Client: The target is an antibiotic biosynthesis monooxygenase family protein from Streptosporangiales: MIAVTRFTVPAEEAESFTGQARSVLTALETMPGHDGGRLARAMDDQDLWLMITEWEGAGFYRRALSNFEVRMAILPLMTYMINEPGAYEPV

The starting nanobody is: EVQLVESGGGQVETGGSLRLSCQASGSVSSIIFDAWFRQRPGKEREFVATIDASSDEVTYGSSVKGRFTISRDNAKSTVYLQMNSLKPEDTAVYYCYALTVNRESWGQGTQVTVSS

Predicted complex (target, then binder):
């Protein structure tokens, strides 16, 4: 299962956002079923960011998002999130 | 998808109480956790309280801890925010929030005004 989250982050907030996003990846890395995670910035849009994580299944990702430390790490990022479908099944 | 509708906002005197409600509809079984956020005049939207959908584990922002209580009624698909000992600084638009694996949902917001 592949989870994709995109963010719009003003350039002046990029350093703070990067630290917060890395904390999210670190918290997710400790969760059962975690298979990888990346943070990236769009090459042609300095305000557009991508977090991609891989999971053994959607149930593992759901349980990870329910974890207290993950939930606390995600809260600072919610104002930047682009509201779009983010859960994908490999084909 | 999940749709969220807040209610219970209004005007109250300092020291008073209000109870906000957030009724969820649609794919409510997909909700991982619910939260309340608020936006005070001239400020960014800030975290108030969260409740986990399966464990009922709750957490509060430091400015409201001890005064506000988040709870859930699964039969009504409703999350509550009980606000006690209200202060003028609690004046804000309060937003209900829900996260699923696929996306997030926000309510339209409900105004809370605390007068001196």
């Amino acid at each position: 299962m592949i989870a994709v989250t995109r963010f719009t982050v003003p350039a002046e907030e990029a350093e703070s956002f990067t630290g917060q996003a890395r904390s999210v990846l670190t918290a997710l890395e400790t969760m059962p079923g975690h298979d990888g995670g990346r943070l990236a910035r769009a090459m042609d849009d300095q305000d557009l960011w991508l977090m991609i994580t891989e999971w053994e299944g959607a149930g593992f990702y759901r349980r990870a998002l329910s974890n207290f430390e993950v939930r606390m790490a995600i809260l600072p990022l919610m104002t930047y999130m682009i509201n779009e479908p983010g859960a994908y099944e490999p084909v | 998808e999940v749709q969220l509708v807040e209610s219970g906002g209004g005007q109250v005197e300092t020291g008073g109480s209000l109870r906000l409600s957030c009724q969820a509809s649609g794919s409510v079984s997909s909700i991982i956790f619910d939260a309340w956020f608020r936006q005070r005049p001239g400020k960014e939207r800030e975290f108030v309280a969260t409740i986990d959908a399966s464990s009922d584990e709750v957490t509060y922002g430091s400015s409201v801890k001890g005064r506000f209580t988040i709870s859930r009624d699964n039969a009504k698909s409703t999350v509550y925010l009980q606000m006690n000992s209200l202060k003028p600084e609690d004046t804000a638009v309060y937003y209900c929030y829900a996260l699923t694996v696929n996306r997030e949902s926000w309510g339209q917001g409900t105004q809370v005004t605390v007068s001196s």

Consultant: Every structure here, and every gain, loss or tie in binding, is computed rather than measured.

Client: Numbering each chain sequentially, binder Ile32 touches target Arg62, Leu65 and Ser66, and binder Val101 touches target Tyr61 and Arg62. Before I order Ile32Val + Val101Ile, is it predicted to hurt binding?

Consultant: No, it should help, and this mutant becomes the best design so far. Val32 keeps target Leu65 and Ser66, while Ile101 adds Ala87. The extra carbon may fill space there, though either edit could be responsible.

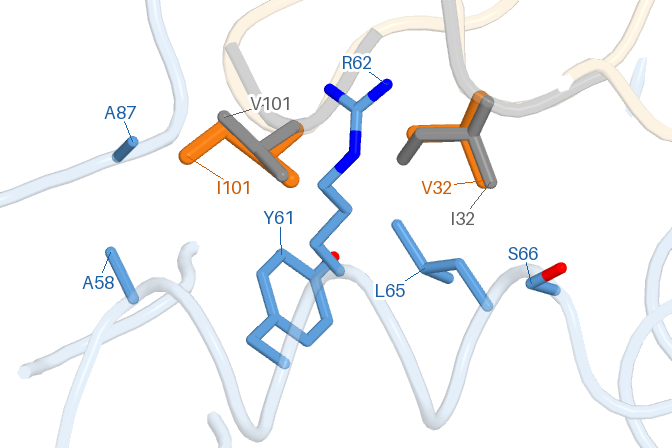
Ile32Val + Val101Ile, with old side chains gray, new ones orange, and target residues including Arg62, Leu65 and Ala87 blue. Dashes in these pictures mark polar contacts in a single prediction; a bond that most other predictions lack is treated as absent in the text.

Client: Binder Ile31 makes a backbone hydrogen bond to target Arg62; Asp52 bonds to target Ser66 and forms a salt bridge with Arg71. True or false: adding Ile31Tyr + Asp52Asn should favor binding.

Consultant: False; predicted binding falls sharply. Tyr31 keeps its bond, but Asn52 reaches only the backbone of target Ser66, and binder Ser29 and Ser30 lose their bonds to Arg62. The bulky tyrosine may disturb that loop.

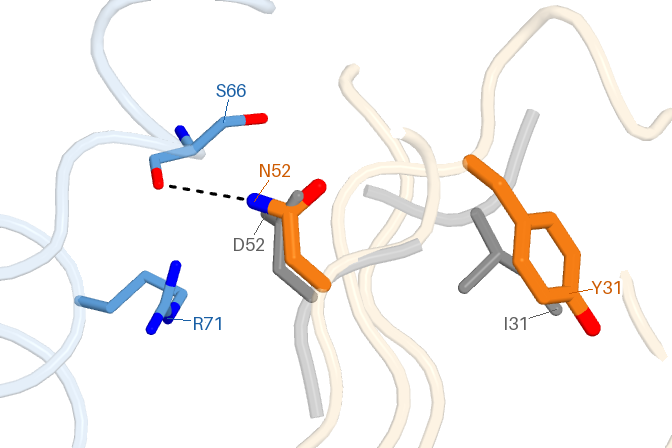
Ile31Tyr + Asp52Asn with target Ser66 and Arg71.

Client: Binder Ser30 bonds through its backbone to target Arg62; Glu57 touches target Phe68 and pairs with Arg71. Might Ser30Tyr + Glu57Arg be expected to bind more poorly?

Consultant: Yes, much poorer binding is expected. The Arg62 and Phe68 contacts survive, but the salt bridge goes, as does binder Asp52's bond to target Ser66. Arg57 probably repels the target's Arg71.

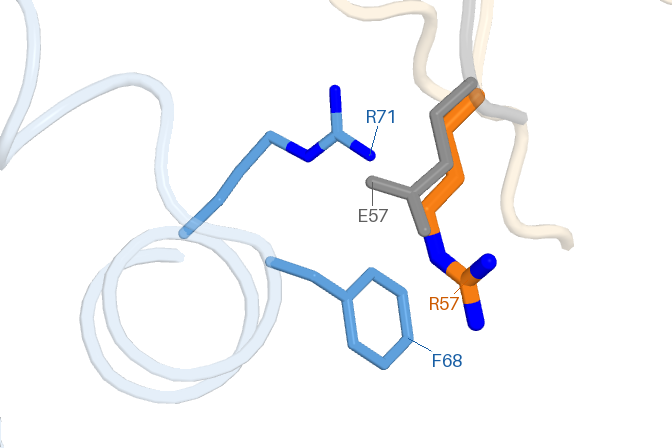
Glu57Arg beside target Phe68 and Arg71.

Client: Binder Leu99 rests on target Leu65. Binder Asn102 touches target Pro85 and Ala87, pairs backbones with Gly86, and bonds its side chain to the Gly86 and Ala87 backbone. Should Leu99Ile + Asn102Met bind more tightly than the best design so far?

Consultant: No, less tightly, by prediction. Ile99 leaves target Leu65 and only grazes Met81. Met102 retains the backbone pairing and Ala87 contact, but cannot make the amide's hydrogen bonds. Either loss could matter.

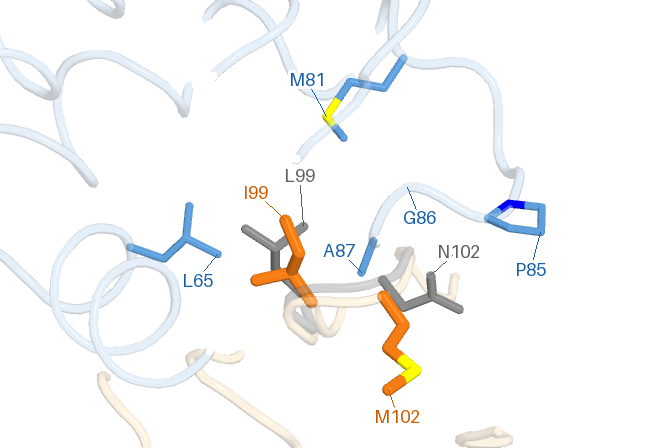
Leu99Ile + Asn102Met with target Leu65, Met81, Gly86 and Ala87.

Client: Binder Asp52 engages target Ser66 and Arg71; Glu104 touches target Met81 and Asn83, with a backbone bond to the latter. Say what Asp52Val + Glu104Gln does to the interaction.

Consultant: It tightens the modelled interaction, and both edits carry forward. Val52 lies against target Arg71, while Gln104 bonds to the backbone of target Met78 and Met81. An amide can donate hydrogen bonds where glutamate cannot, which may explain the gain. Asp52's salt bridge appears dispensable.

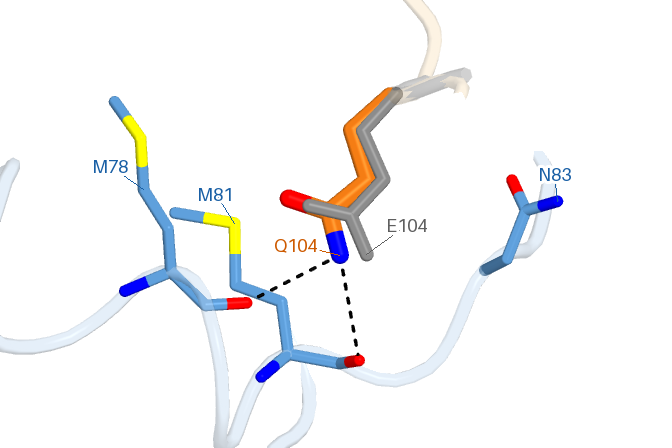
Glu104Gln beside target Met78, Met81 and Asn83.

Client: Binder Val32 now sits against target Arg62, Leu65 and Ser66, and Val52 against Arg71. Before Val32Phe + Val52Ser goes on the order sheet, would it hurt?

Consultant: Yes, predicted binding suffers badly. The complex has no reliable arrangement, so contacts cannot explain why. Crowding by the ring is only a guess.

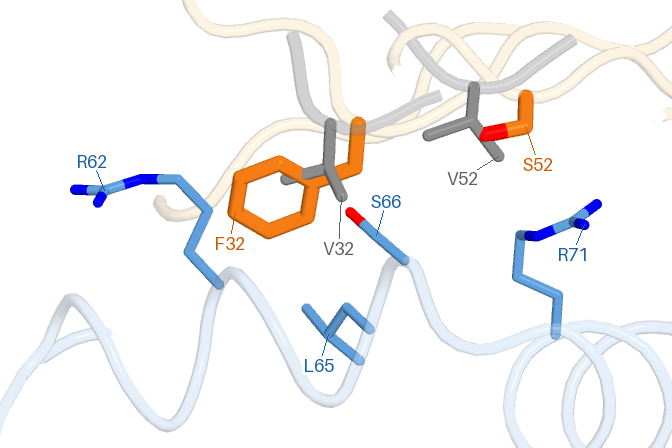
Val32Phe + Val52Ser with target Arg62, Leu65, Ser66 and Arg71.

Client: Binder Ser30 has its backbone bond to target Arg62, and binder Val58 has no lasting contact. True or false: Ser30Glu + Val58Thr should favor binding.

Consultant: False; predicted binding is about the same, so neither edit is kept. Glu30 makes the same bond, which presumably needs no particular side chain, and Thr58 stays off the target.

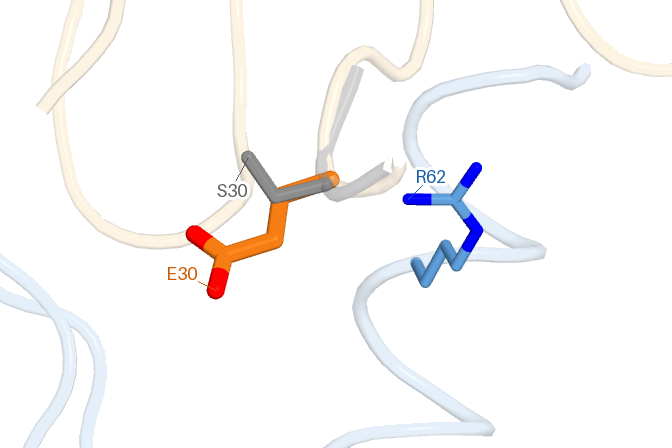
Ser30Glu beside target Arg62.

Client: Binder Ile101 touches target Tyr61, Arg62 and Ala87, and Asn102 holds the target loop from Pro85 to Ala87. Might Ile101Phe + Asn102Leu bind more poorly?

Consultant: Yes, far poorer binding is expected. Phe101 loses target Ala87, and Leu102 keeps only the backbone pairing with Gly86. Hydrophobic bulk seems a poor substitute for the original fit and hydrogen bonds.

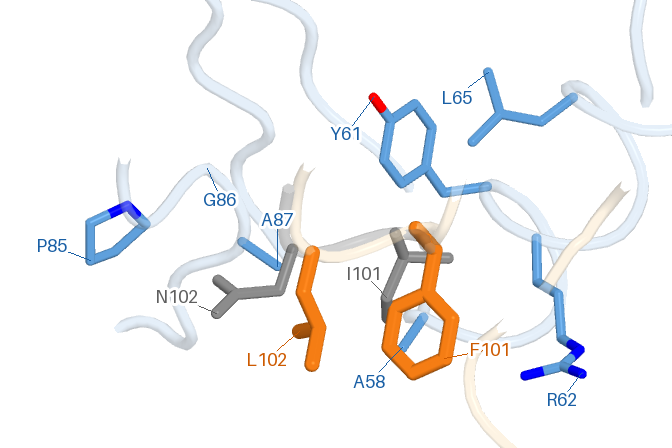
Ile101Phe + Asn102Leu with target Tyr61, Arg62, Gly86 and Ala87.

Client: Binder Phe33 touches target Arg71 and Met78, Glu57 pairs with Arg71, and Ile101 spans Tyr61, Arg62 and Ala87. Should Phe33Leu + Glu57Thr + Ile101Val bind more tightly than the best design so far?

Consultant: No, much less tightly in the prediction. Leu33 keeps both partners, but Thr57 scarcely reaches target Arg71 and Val101 misses Ala87. Losing the salt bridge and some packing together is the likely cost.

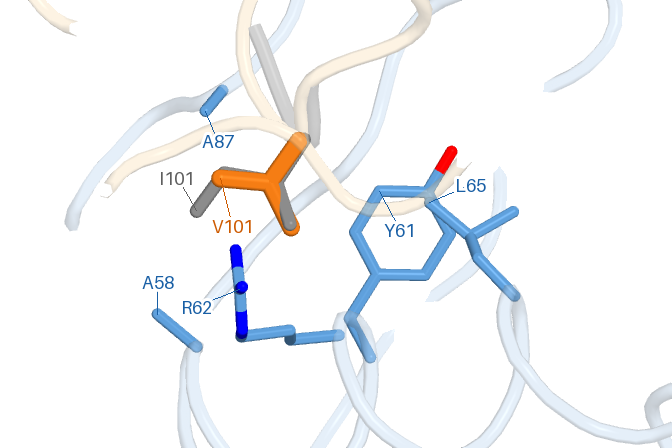
Ile101Val with target Tyr61, Arg62 and Ala87.

Client: Binder Ile101 has those same partners, and Arg103 lies along target Glu84 and Pro85. Say what Ile101Trp + Arg103His does.

Consultant: It greatly loosens the computed interaction. His103 keeps both contacts, but Trp101 trades target Tyr61 for Ala58, and binder Asn102 loses its side-chain hydrogen bonds. The large indole may push its neighbor out of position.

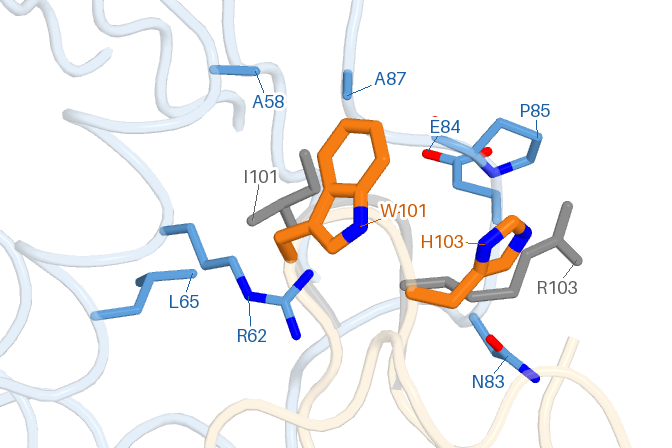
Ile101Trp + Arg103His with target Ala58, Arg62, Glu84 and Pro85.

Client: Binder Val32 touches target Arg62, Leu65 and Ser66, while Asn102 holds Pro85 to Ala87. Before I order Val32Glu + Asn102Leu, would it hurt?

Consultant: Yes, predicted binding suffers greatly, although Glu32 gains a salt bridge with target Arg62. It loses Ser66, and Leu102 again retains only backbone pairing. The new charge pair apparently cannot make up for those losses.

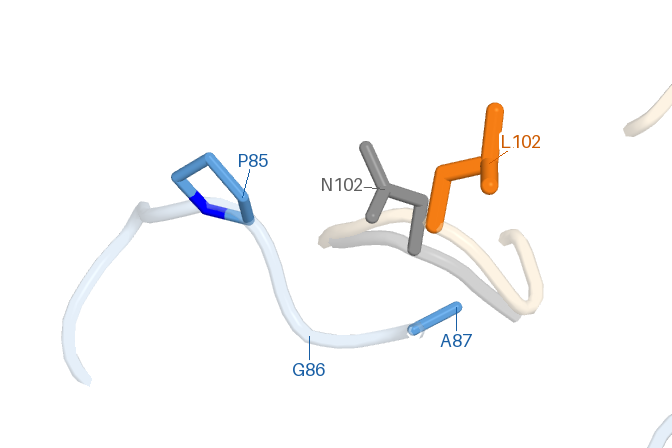
Asn102Leu beside target Pro85, Gly86 and Ala87.

Client: Binder Leu99 meets target Leu65, and Arg103 meets Glu84 and Pro85. True or false: Leu99Phe + Arg103Phe should favor binding.

Consultant: False; it is predicted to disfavor binding strongly. Both rings keep the old partners, and Phe99 adds target Met78 and Met81. However, binder Val32 loses Ser66 and Gln104 loses its bond to Met78, so the added bulk may distort the surrounding fit.

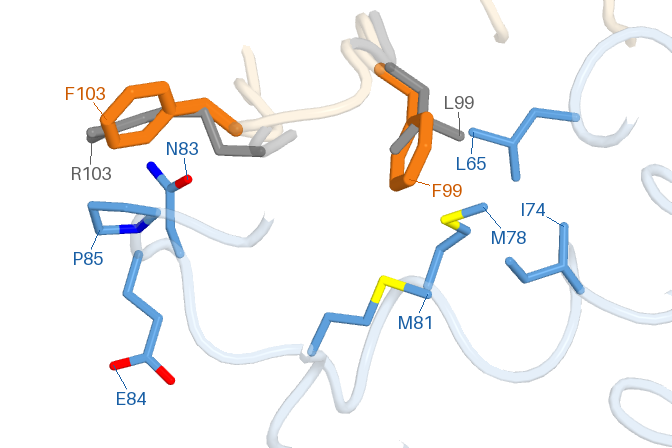
Leu99Phe + Arg103Phe with target Leu65, Met78, Met81, Glu84 and Pro85.

Client: Binder Asn102 bonds to the target backbone at Gly86 and Ala87, and Gln104 does so at Met78 and Met81. Might Asn102Arg + Gln104Trp bind more poorly?

Consultant: Yes, poorer binding is expected. Arg102 keeps just the backbone pairing, and Trp104 lies against target Ile74, Met78 and Met81 without hydrogen bonding. That packing probably repays only part of what the two amides supply.

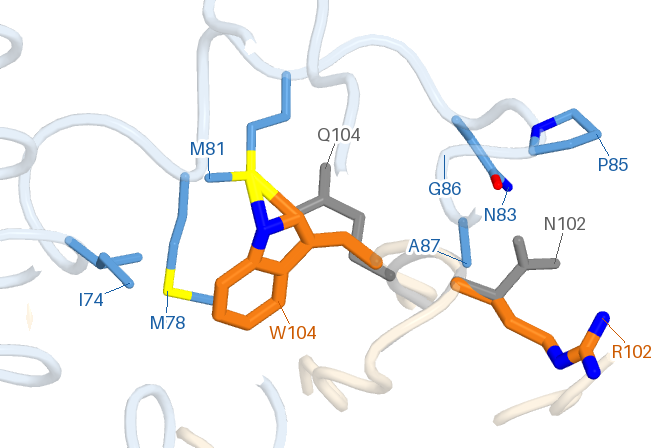
Asn102Arg + Gln104Trp with target Ile74, Met78, Met81 and Gly86.

Client: With binder Leu99 on target Leu65 and Arg103 on Glu84 and Pro85, should Leu99Gly + Arg103Ile bind more tightly than the best design so far?

Consultant: No, far less tightly, as modelled. Gly99 loses contact, Ile103 shifts to target Asn83 and Glu84, and binder Gln104 loses its bonds to Met78 and Met81. Glycine may leave a cavity and slacken the binder's loop.

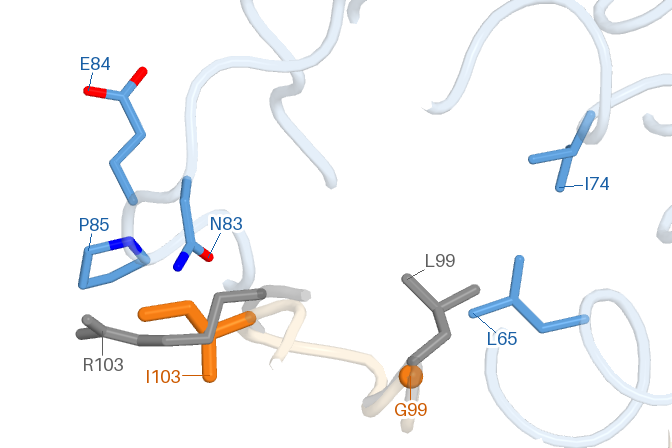
Leu99Gly + Arg103Ile with target Leu65, Asn83, Glu84 and Pro85.

Client: Binder Ser29 grazes target Arg62, Ser30 bonds to it, and binder Asp56 has no steady partner. Say what Ser29Gly + Ser30Glu + Asp56Gly does.

Consultant: Nothing notable; the predicted interaction holds, and the edits are not kept. Contacts are unchanged, suggesting these side chains contribute little.

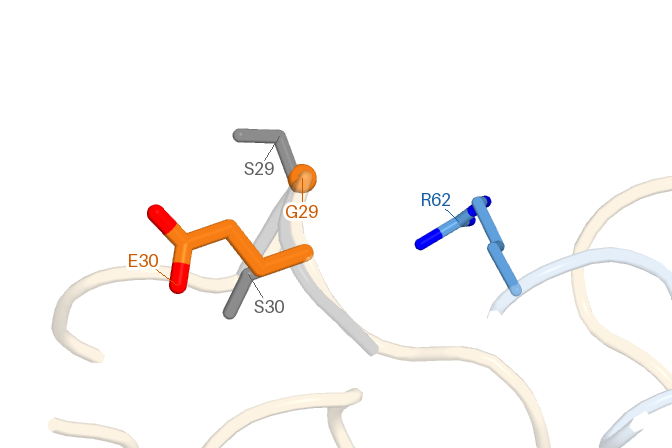
Ser29Gly + Ser30Glu beside target Arg62.

Client: Binder Ser30 and Asp56 are as before, and Asn102 holds target Pro85 to Ala87. Before I order Ser30Asp + Asp56Gly + Asn102Ser, would it hurt?

Consultant: No, it is predicted to be essentially neutral, leaving the best design so far in place. Asp30 keeps the backbone bond and Gly56 stays clear. Ser102 loses packing but keeps both backbone and side-chain bonds to target Gly86, so a small polar residue may suffice.

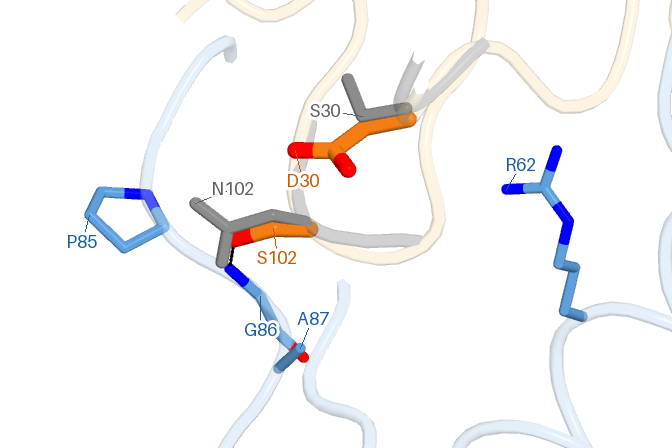
Ser30Asp + Asn102Ser with target Arg62, Pro85, Gly86 and Ala87.

Client: Binder Tyr97 touches target Met78, Leu99 touches Leu65, and Asn102 holds that same target loop. True or false: Tyr97Glu + Leu99Pro + Asn102Phe should favor binding.

Consultant: False; computed binding drops steeply. Glu97 and Pro99 both meet target Met78, but Pro99 leaves Leu65 and Phe102 lacks the amide's bonds. Those losses, a charge beside methionine and proline's rigid backbone could all contribute.

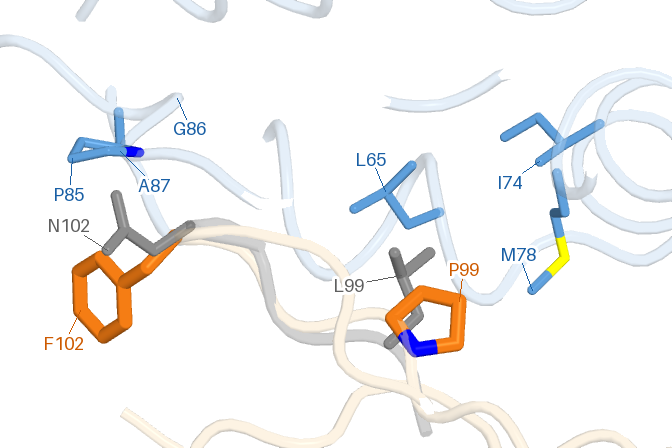
Leu99Pro + Asn102Phe with target Leu65, Met78, Gly86 and Ala87.

Client: Binder Ser30 bonds to target Arg62, Asp56 is unengaged, and Arg103 lies on target Glu84 and Pro85. Might Ser30Asp + Asp56Gly + Arg103Gly bind more poorly?

Consultant: No; similar binding is expected, and nothing carries forward. Asp30 and Gly56 behave as before, while Gly103 merely brushes target Glu84. The arginine's packing seems to count for little.

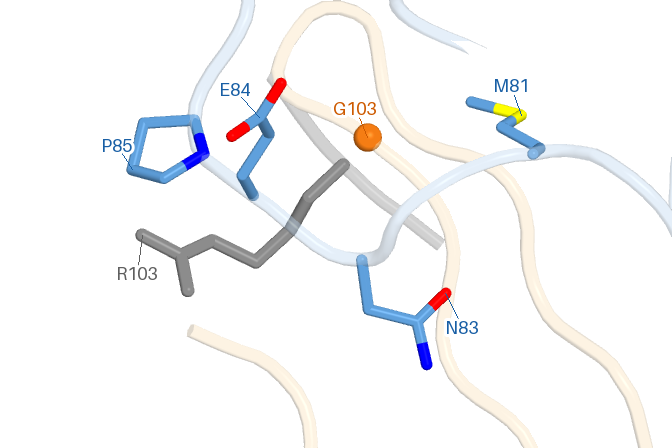
Arg103Gly beside target Asn83, Glu84 and Pro85.

Client: Binder Ser29 grazes target Arg62, Tyr97 touches Met78, and Arg103 touches Glu84 and Pro85. Should Ser29Leu + Tyr97Val + Arg103His bind more tightly than the best design so far?

Consultant: Yes, more tightly by prediction, and all three edits stay. Each keeps its partners, and His103 adds a hydrogen bond to target Asn83. Binder Leu99 gains target Met78, while Gln104 trades its Met78 bond for one to Asn83. The smaller Val97 may allow this repacking, but no edit is isolated, and His103 also appears in the much poorer Trp101 mutant.

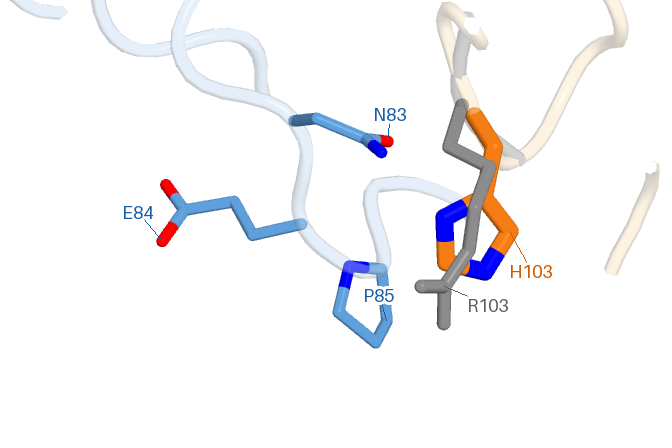
Arg103His beside target Asn83, Glu84 and Pro85.

Client: Which design comes out best overall?

Consultant: The one carrying Ser29Leu + Ile32Val + Asp52Val + Tyr97Val + Val101Ile + Arg103His + Glu104Gln. Its interface is confidently modelled, and it is predicted to bind far better than the start: EVQLVESGGGQVETGGSLRLSCQASGSVLSIVFDAWFRQRPGKEREFVATIVASSDEVTYGSSVKGRFTISRDNAKSTVYLQMNSLKPEDTAVYYCVALTINHQSWGQGTQVTVSS

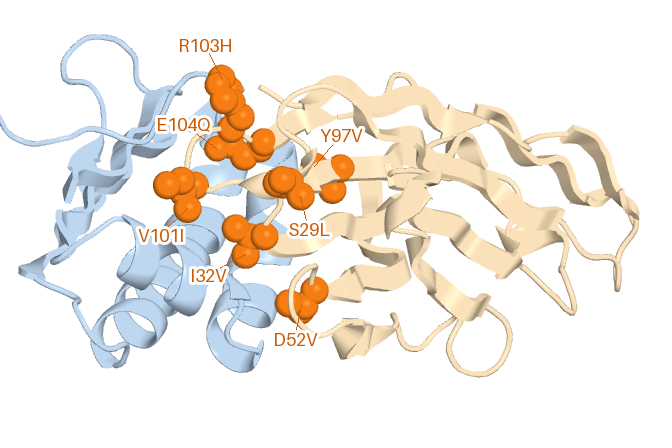
The whole final complex, with the target pale blue, the binder pale orange, and side chains that differ from the start as orange spheres.

Client: What does this target want from a binder?

Consultant: Since edits come in groups, each position's preference is an inference. Along the target loop from Met81 to Ala87, the predictions favor hydrogen bonding: asparagine or serine at binder position 102, glutamine at 104, and perhaps histidine at the more tolerant 103.

Against the helical patch of target Tyr61, Arg62 and Leu65, they favor moderate aliphatic side chains, namely binder Val32, Leu99 and Ile101. Target Arg71 suits an acid at binder 57, with Val52 alongside. Binder Phe33, Phe37, Phe47, Val97 and Trp106 cover the largely hydrophobic surface of target Leu75, Met78 and Thr79. Binder 30 works through its backbone and accepts acids, while 29, 56 and 58 show some freedom.

The predictions favor avoiding aromatic rings at binder 32, 99 and 101, an acid at 32, glycine or proline at 99, loss of the acid at 57, and large or hydrophobic residues at 102.